The target was probable N-acetyltransferase 14, from bacteria, with this sequence: MDLLLLADPSEKLIAQYLRRGDCYVAKTEDGDFVGVYVLLPTRPDTAELVNVAVDERHQGNGIGKALVLHAIDTARREGYRTIEAGTGNSSVGQLALYQKCGFRIVGVDLDFFARHYDEPIFENGIRCRDMIRMSQDL

The starting binder was a nanobody (VHH) of 118 residues: EVQLQESGGGLVQAGGSLRLSCAASGSIFPISLFGWYRQAPGKQREVVAVITGRGSANYVDSVKGRFTISRDNAKNTVYLQMNSLKPEDTAVYYCNVQRPYKSDNGEWGKGTLVTVSS

Here is the predicted structure of the unmutated complex.
Amino acid sequence: MDLLLLADPSEKLIAQYLRRGDCYVAKTEDGDFVGVYVLLPTRPDTAELVNVAVDERHQGNGIGKALVLHAIDTARREGYRTIEAGTGNSSVGQLALYQKCGFRIVGVDLDFFARHYDEPIFENGIRCRDMIRMSQDL
Amino acid sequence: EVQLQESGGGLVQAGGSLRLSCAASGSIFPISLFGWYRQAPGKQREVVAVITGRGSANYVDSVKGRFTISRDNAKNTVYLQMNSLKPEDTAVYYCNVQRPYKSDNGEWGKGTLVTVSS
């Protein structure tokens, strides 16, 4: 039996991050997308992570966490004091991911999704109604 | 429920151009992330281009310089201008919208076929 050093899949796959405005894209060495995030300034010292998307071919490989960690580092390097994020009450995986990345729950915007959508949205068998507001000091 | 309707696909000779449109109906946040994806026969669906609510666009390297994604927020419509088309661009093209503050796959259109002949 021998020891195999398990490489972080995101380290093998993401060769670079490229920025265009508020959009940040993680790309492979061949220039294909593996994921994207959107980071918006909401106040002079606060940035908000409003979208995180992982290419479906690469889901389950830790790319989502890599994107969130990169967004946090980006906001810190750009001089923001706070990074905010939000997720639906039904998005249990995303809630867990953000907390693992150092975010804390700081509030709830009740009925946020119900106010903005004409039909019920379901995820994980749970009606998506509320936005869980999260933040992290940088 | 957001519904996405693609149009503008068709048959074109290599070197030609097509413009795809994706009209979204229903309630959409202005800061939603739109994208164009494509699926060639026998392959997995892949991203082609994305555009943020503020108009920031990113492209995969294989289409950079040839394709342009744009959006009209007043019409909730996203476009993909495809120039210098190659046979390798043959695929079903899908529009996607991702809601802010969600990590699901968002909403997908039904696709429009683009065939590029030699």

The site spanned strands, helices and loops of the target. With each chain numbered sequentially, not by an antibody scheme, binder CDR2 lay against target Arg20, Asp22, Cys23, Val25 and Phe33. CDR3 placed binder Tyr101 among target Val50, Gly86, Phe112 and Met131, while CDR1 rested binder Phe29 on target Phe112, His116 and Tyr117. The framework added salt bridges to target Lys27, Glu56 and Arg57.

Binding was never measured, and all structures and outcomes here are computed predictions. Each variant was built from, and compared with, the best design so far, called the parent.

S27T with R54Y was predicted to be strongly damaging. Binder Thr27 formed a hydrogen bond to target Asp118, which serine had only grazed. Binder Tyr54 kept the arginine's contact with target Leu40 but lost Asp22, and the framework salt bridge to target Arg57 disappeared. Removing a positive charge beside an aspartate may have been costly, though neither change was tested alone.

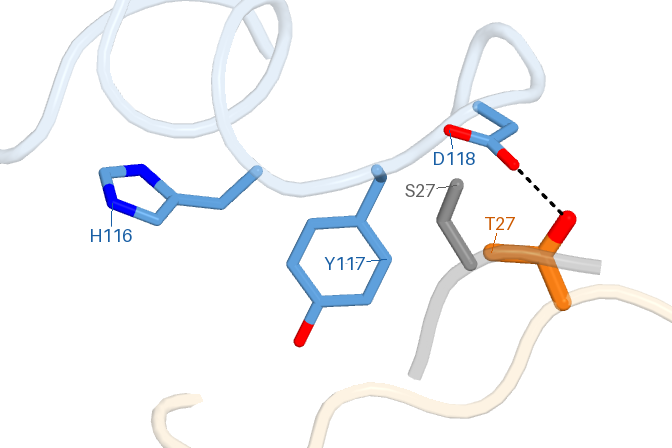
S27T is shown near target His116, Tyr117 and Asp118, with the old side chain gray, the new one orange and target residues blue. Only one of the repeated predictions is pictured each time, with dashes for its possible hydrogen bonds; a bond that most other predictions lack is treated as absent in the text.

The pair L33Q and S103F was expected to reduce affinity sharply. In the parent, binder Leu33 lightly touched target Val36, Val38 and Asn51, and binder Ser103 hydrogen-bonded to target Gln94. The variant could not be placed reliably on the target, so its contacts offered no explanation.

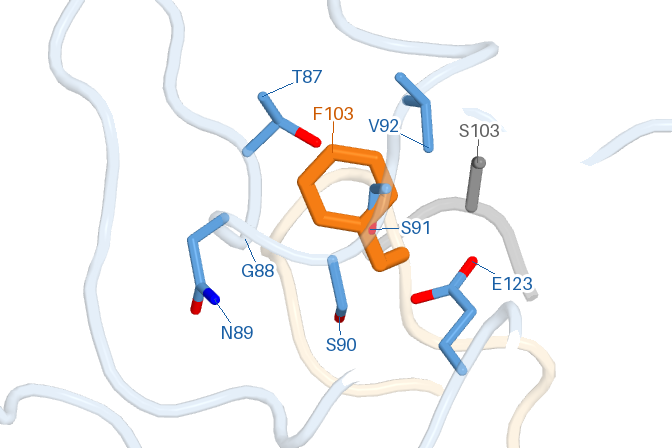
S103F is overlaid on the parent's pose, near target Thr87 through Val92 and Glu123.

Combining F29Y and N58R was predicted to diminish binding greatly. Binder Tyr29 no longer held steady against the aromatic patch of target Phe112, His116 and Tyr117. Binder Arg58 reached target Leu18 but gave up Phe33, and lay against the like-charged target Arg20. Either the lost ring packing or charge repulsion could have contributed.

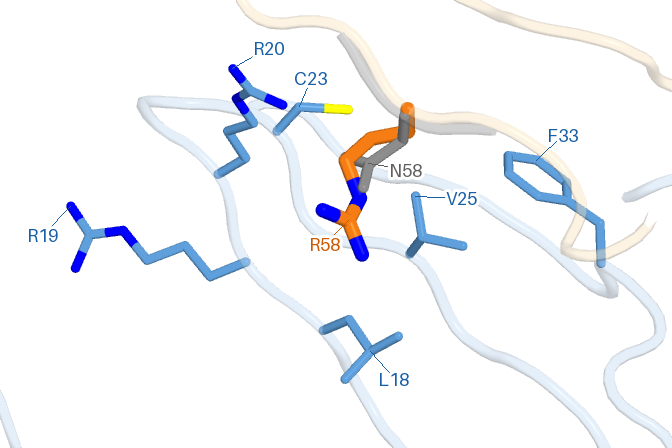
N58R is shown with target Leu18, Arg20, Cys23, Val25 and Phe33.

For S56F with P100D, the prediction was a steep loss of affinity. Binder Ser56 had hydrogen-bonded to the backbone of target Arg20 and Asp22 and to the Asp22 side chain, while binder Pro100 brushed target Val50, Asn51 and Phe113. No trustworthy pose emerged. A phenyl ring cannot replace serine's hydrogen bonds, and losing proline may have loosened CDR3, but the two effects could not be separated.

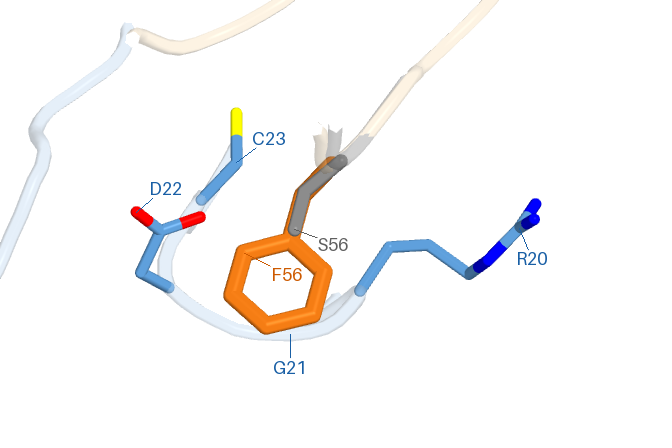
S56F is overlaid on the parent's pose, beside target Arg20, Gly21, Asp22 and Cys23.

T52L alone was predicted to be severely damaging. Binder Thr52 had hydrogen-bonded to target Asp22 and nestled against Cys23 and Val38, whereas leucine retained only Cys23. Leucine is larger and has no hydroxyl, which suggested that this spot suits a compact hydrogen-bond donor.

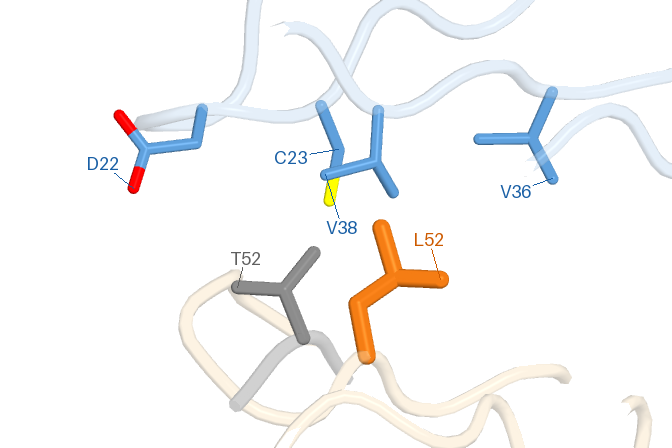
T52L is shown among target Asp22, Cys23, Val36 and Val38.

A variant carrying T52N and K102Y was expected to reduce affinity substantially. Binder Asn52, like leucine, touched only target Cys23, so polarity alone did not reproduce threonine's fit. Binder Tyr102 gained packing against target Ile121 and a backbone hydrogen bond to Gln94, but lacked the lysine's salt bridge to Glu123. The repeated loss of contacts made position 52 a plausible cause, without clearing Tyr102.

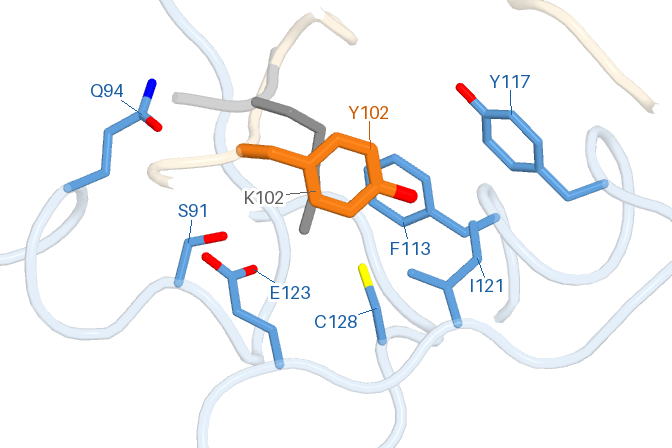
K102Y is shown with target Gln94, Phe113, Ile121, Glu123 and Cys128.

The single change L33S was predicted to diminish binding drastically. Binder Leu33 had only just reached target Val36, Val38 and Asn51, yet serine left the nanobody without a dependable pose. Such light contacts did not explain the result; the leucine may instead have supported the binder's own loops.

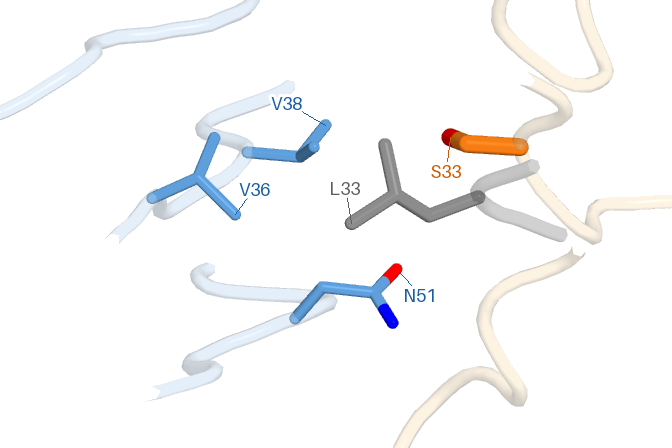
L33S is shown near target Val36, Val38 and Asn51.

K102L was predicted to boost binding, and this variant became the parent. Binder Lys102 had lain against target Phe113 and Cys128 and formed a salt bridge with Glu123. Leucine gave up that bridge and settled against target Phe113 and Ile121. Binder Tyr101 also gained contact with target Phe113 and a backbone hydrogen bond to Gln94. These hydrophobic surroundings apparently rewarded nonpolar packing more than the charge pair.

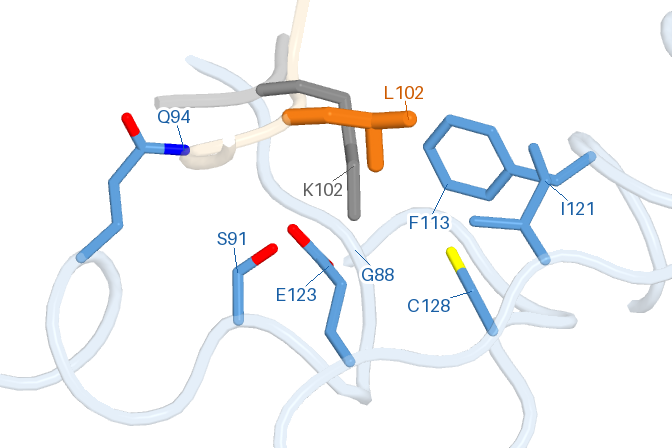
K102L is shown with target Gln94, Phe113, Ile121, Glu123 and Cys128.

On the Leu102 parent, L33Y was predicted to be highly damaging. Binder Tyr33 touched target Asn51, just as leucine did in this parent, but the framework lost a contact with target Arg57 and its salt bridge to Glu56. The local contacts gave no reason, although the larger ring may have shifted how the nanobody sat.

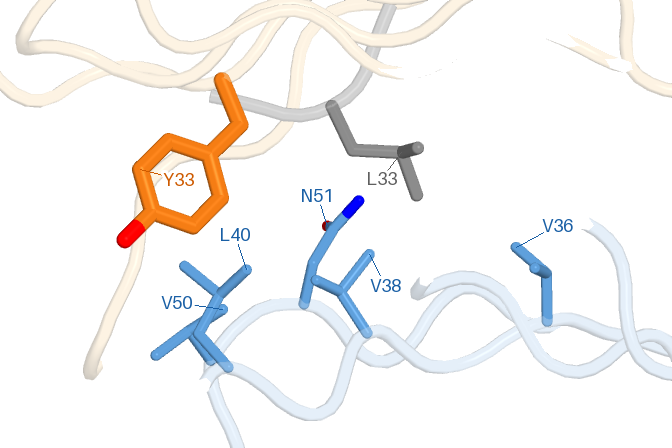
L33Y is shown with target Val36, Val38, Leu40, Val50 and Asn51.

Together, S56D and R99N were expected to reduce affinity markedly. Binder Asp56 lost the serine's hydrogen bonds to target Arg20 and Asp22, and nearby binder Thr52 lost its own bond to Asp22. Binder Asn99 only skimmed target Tyr117, where arginine had packed. Repulsion between the two aspartates was a plausible cause, though it was not isolated.

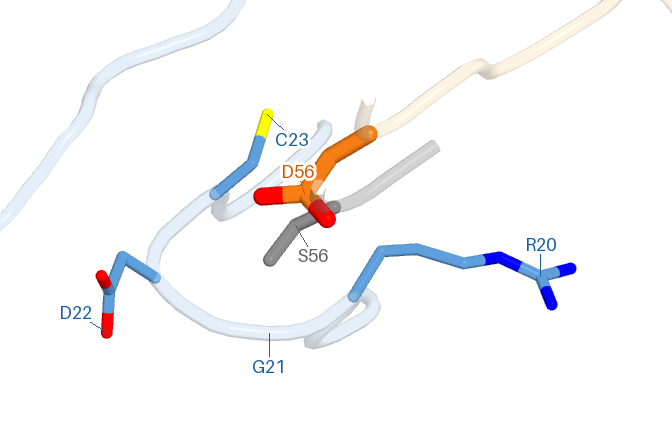
S56D is shown beside target Arg20, Gly21, Asp22 and Cys23.

With Y101L, predicted binding fell sharply. Binder Tyr101 had hydrogen-bonded to target Glu48 and filled a pocket lined by Val50, Gly86, Phe112, Phe113 and Met131. The leucine variant found no reliable placement, suggesting that a smaller aliphatic side chain could not stand in for the ring and its hydroxyl.

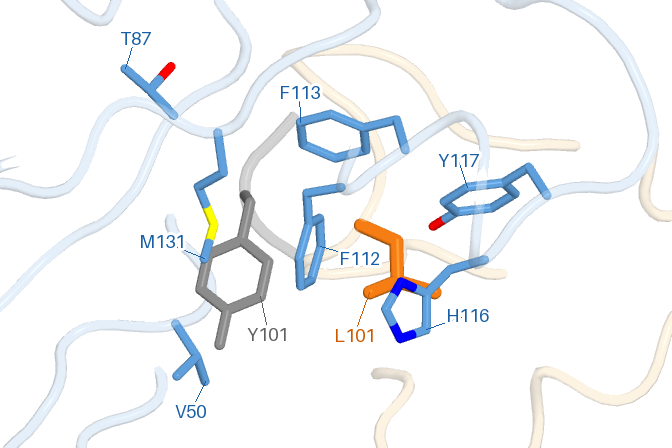
Y101L is overlaid on the parent's pose, among target Val50, Thr87, Phe112, Phe113 and Met131.

N105S was predicted to be tolerated, with about the same result as the parent, and was not carried forward. Binder Asn105 had hydrogen-bonded to target Gln59, whereas serine made no lasting contact. That bond therefore seemed to contribute little.

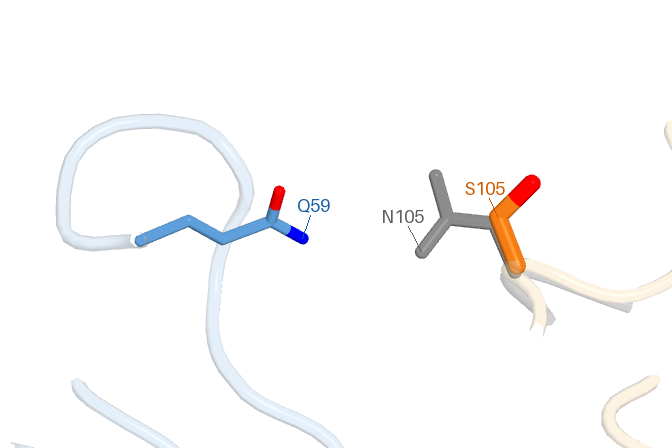
N105S is shown near target Gln59.

L33A with V50Y was predicted to diminish binding, though less severely than the earlier variants at binder position 33. Binder Ala33 scarcely reached target Asn51, and binder Tyr50 traded the valine's contact with target Phe33 for Cys23 and Val36. Binder Tyr101 lost its backbone hydrogen bond to target Val50. The new ring may have partly made up for the missing leucine, but neither change was tested alone.

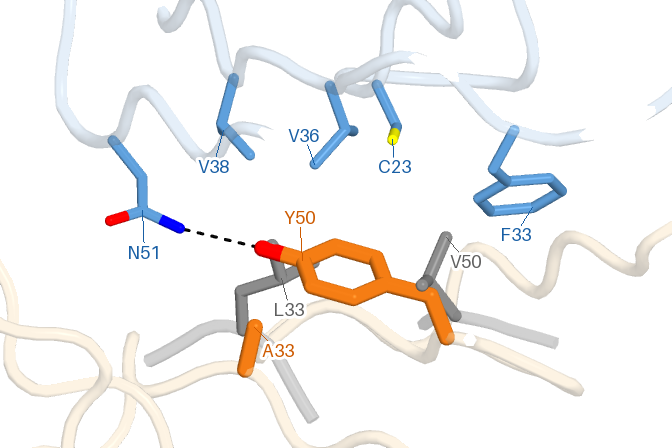
V50Y and L33A are shown with target Cys23, Phe33, Val36, Val38 and Asn51.

I31D with N58H was expected to enhance affinity, and both changes joined Leu102 in the parent. Binder Asp31 only grazed target Leu40 and Val50, against which isoleucine had packed. Binder His58 kept target Val25 and Phe33 but left Arg20. The contacts mostly showed losses and did not explain the gain, though a ring may suit that hydrophobic surface better than an amide.

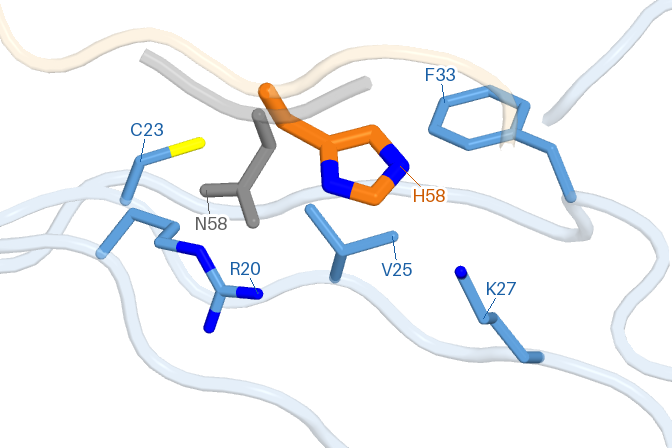
N58H is shown with target Arg20, Cys23, Val25, Lys27 and Phe33.

The combination of H58Y and Q98N was predicted to be advantageous and was kept. Binder Tyr58 held target Val25 and Phe33 and added Leu18. Binder Asn98 preserved the glutamine's backbone hydrogen bond to target Asn51 but lost contact with Ala53. Elsewhere, binder Asp104 came against target Glu123, and the salt bridge to target Lys27 was lost. Broader hydrophobic coverage by Tyr58 could explain the gain, but Asn98 may have shared in it.

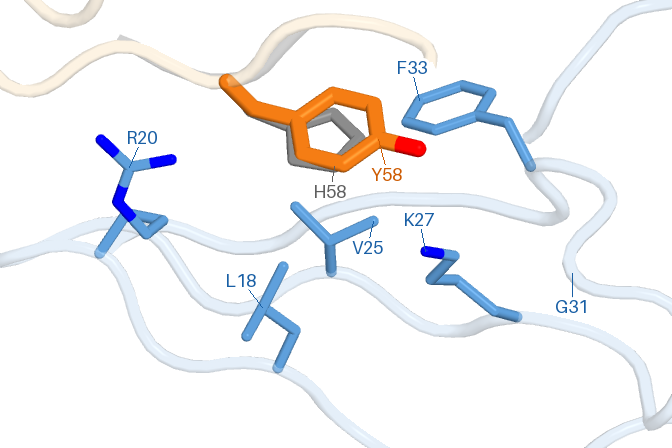
H58Y is shown with target Leu18, Arg20, Val25, Lys27 and Phe33.

That variant was the best overall, with a confidently modelled interface and far better predicted binding than the start. It carried I31D, N58Y, Q98N and K102L: EVQLQESGGGLVQAGGSLRLSCAASGSIFPDSLFGWYRQAPGKQREVVAVITGRGSAYYVDSVKGRFTISRDNAKNTVYLQMNSLKPEDTAVYYCNVNRPYLSDNGEWGKGTLVTVSS

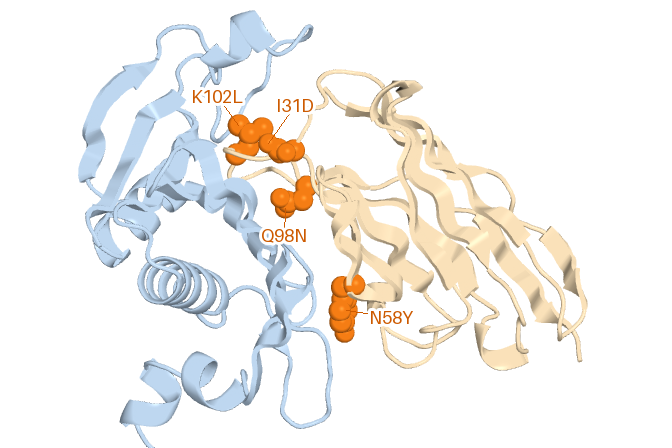
The final complex is shown with the target pale blue, the binder pale orange and the side chains that differ from the start as orange spheres.

Against this target, the predictions favored a CDR3 with tyrosine at binder position 101, set against target Phe112, Phe113 and Met131, and leucine rather than lysine at 102, the only gain traced to a single change. In CDR2 they favored small hydroxyl side chains, Thr52 and Ser56, to hydrogen-bond with target Asp22. Paired changes pointed, less certainly, to an aromatic ring at binder position 58 over target Leu18, Val25 and Phe33, and to keeping binder Phe29 on the target's aromatic patch. Binder Leu33 was best retained despite its light contacts, while position 105 accepted serine. The predictions argued against losing the ring at 101, replacing Thr52, or bringing bulk or negative charge up to target Asp22.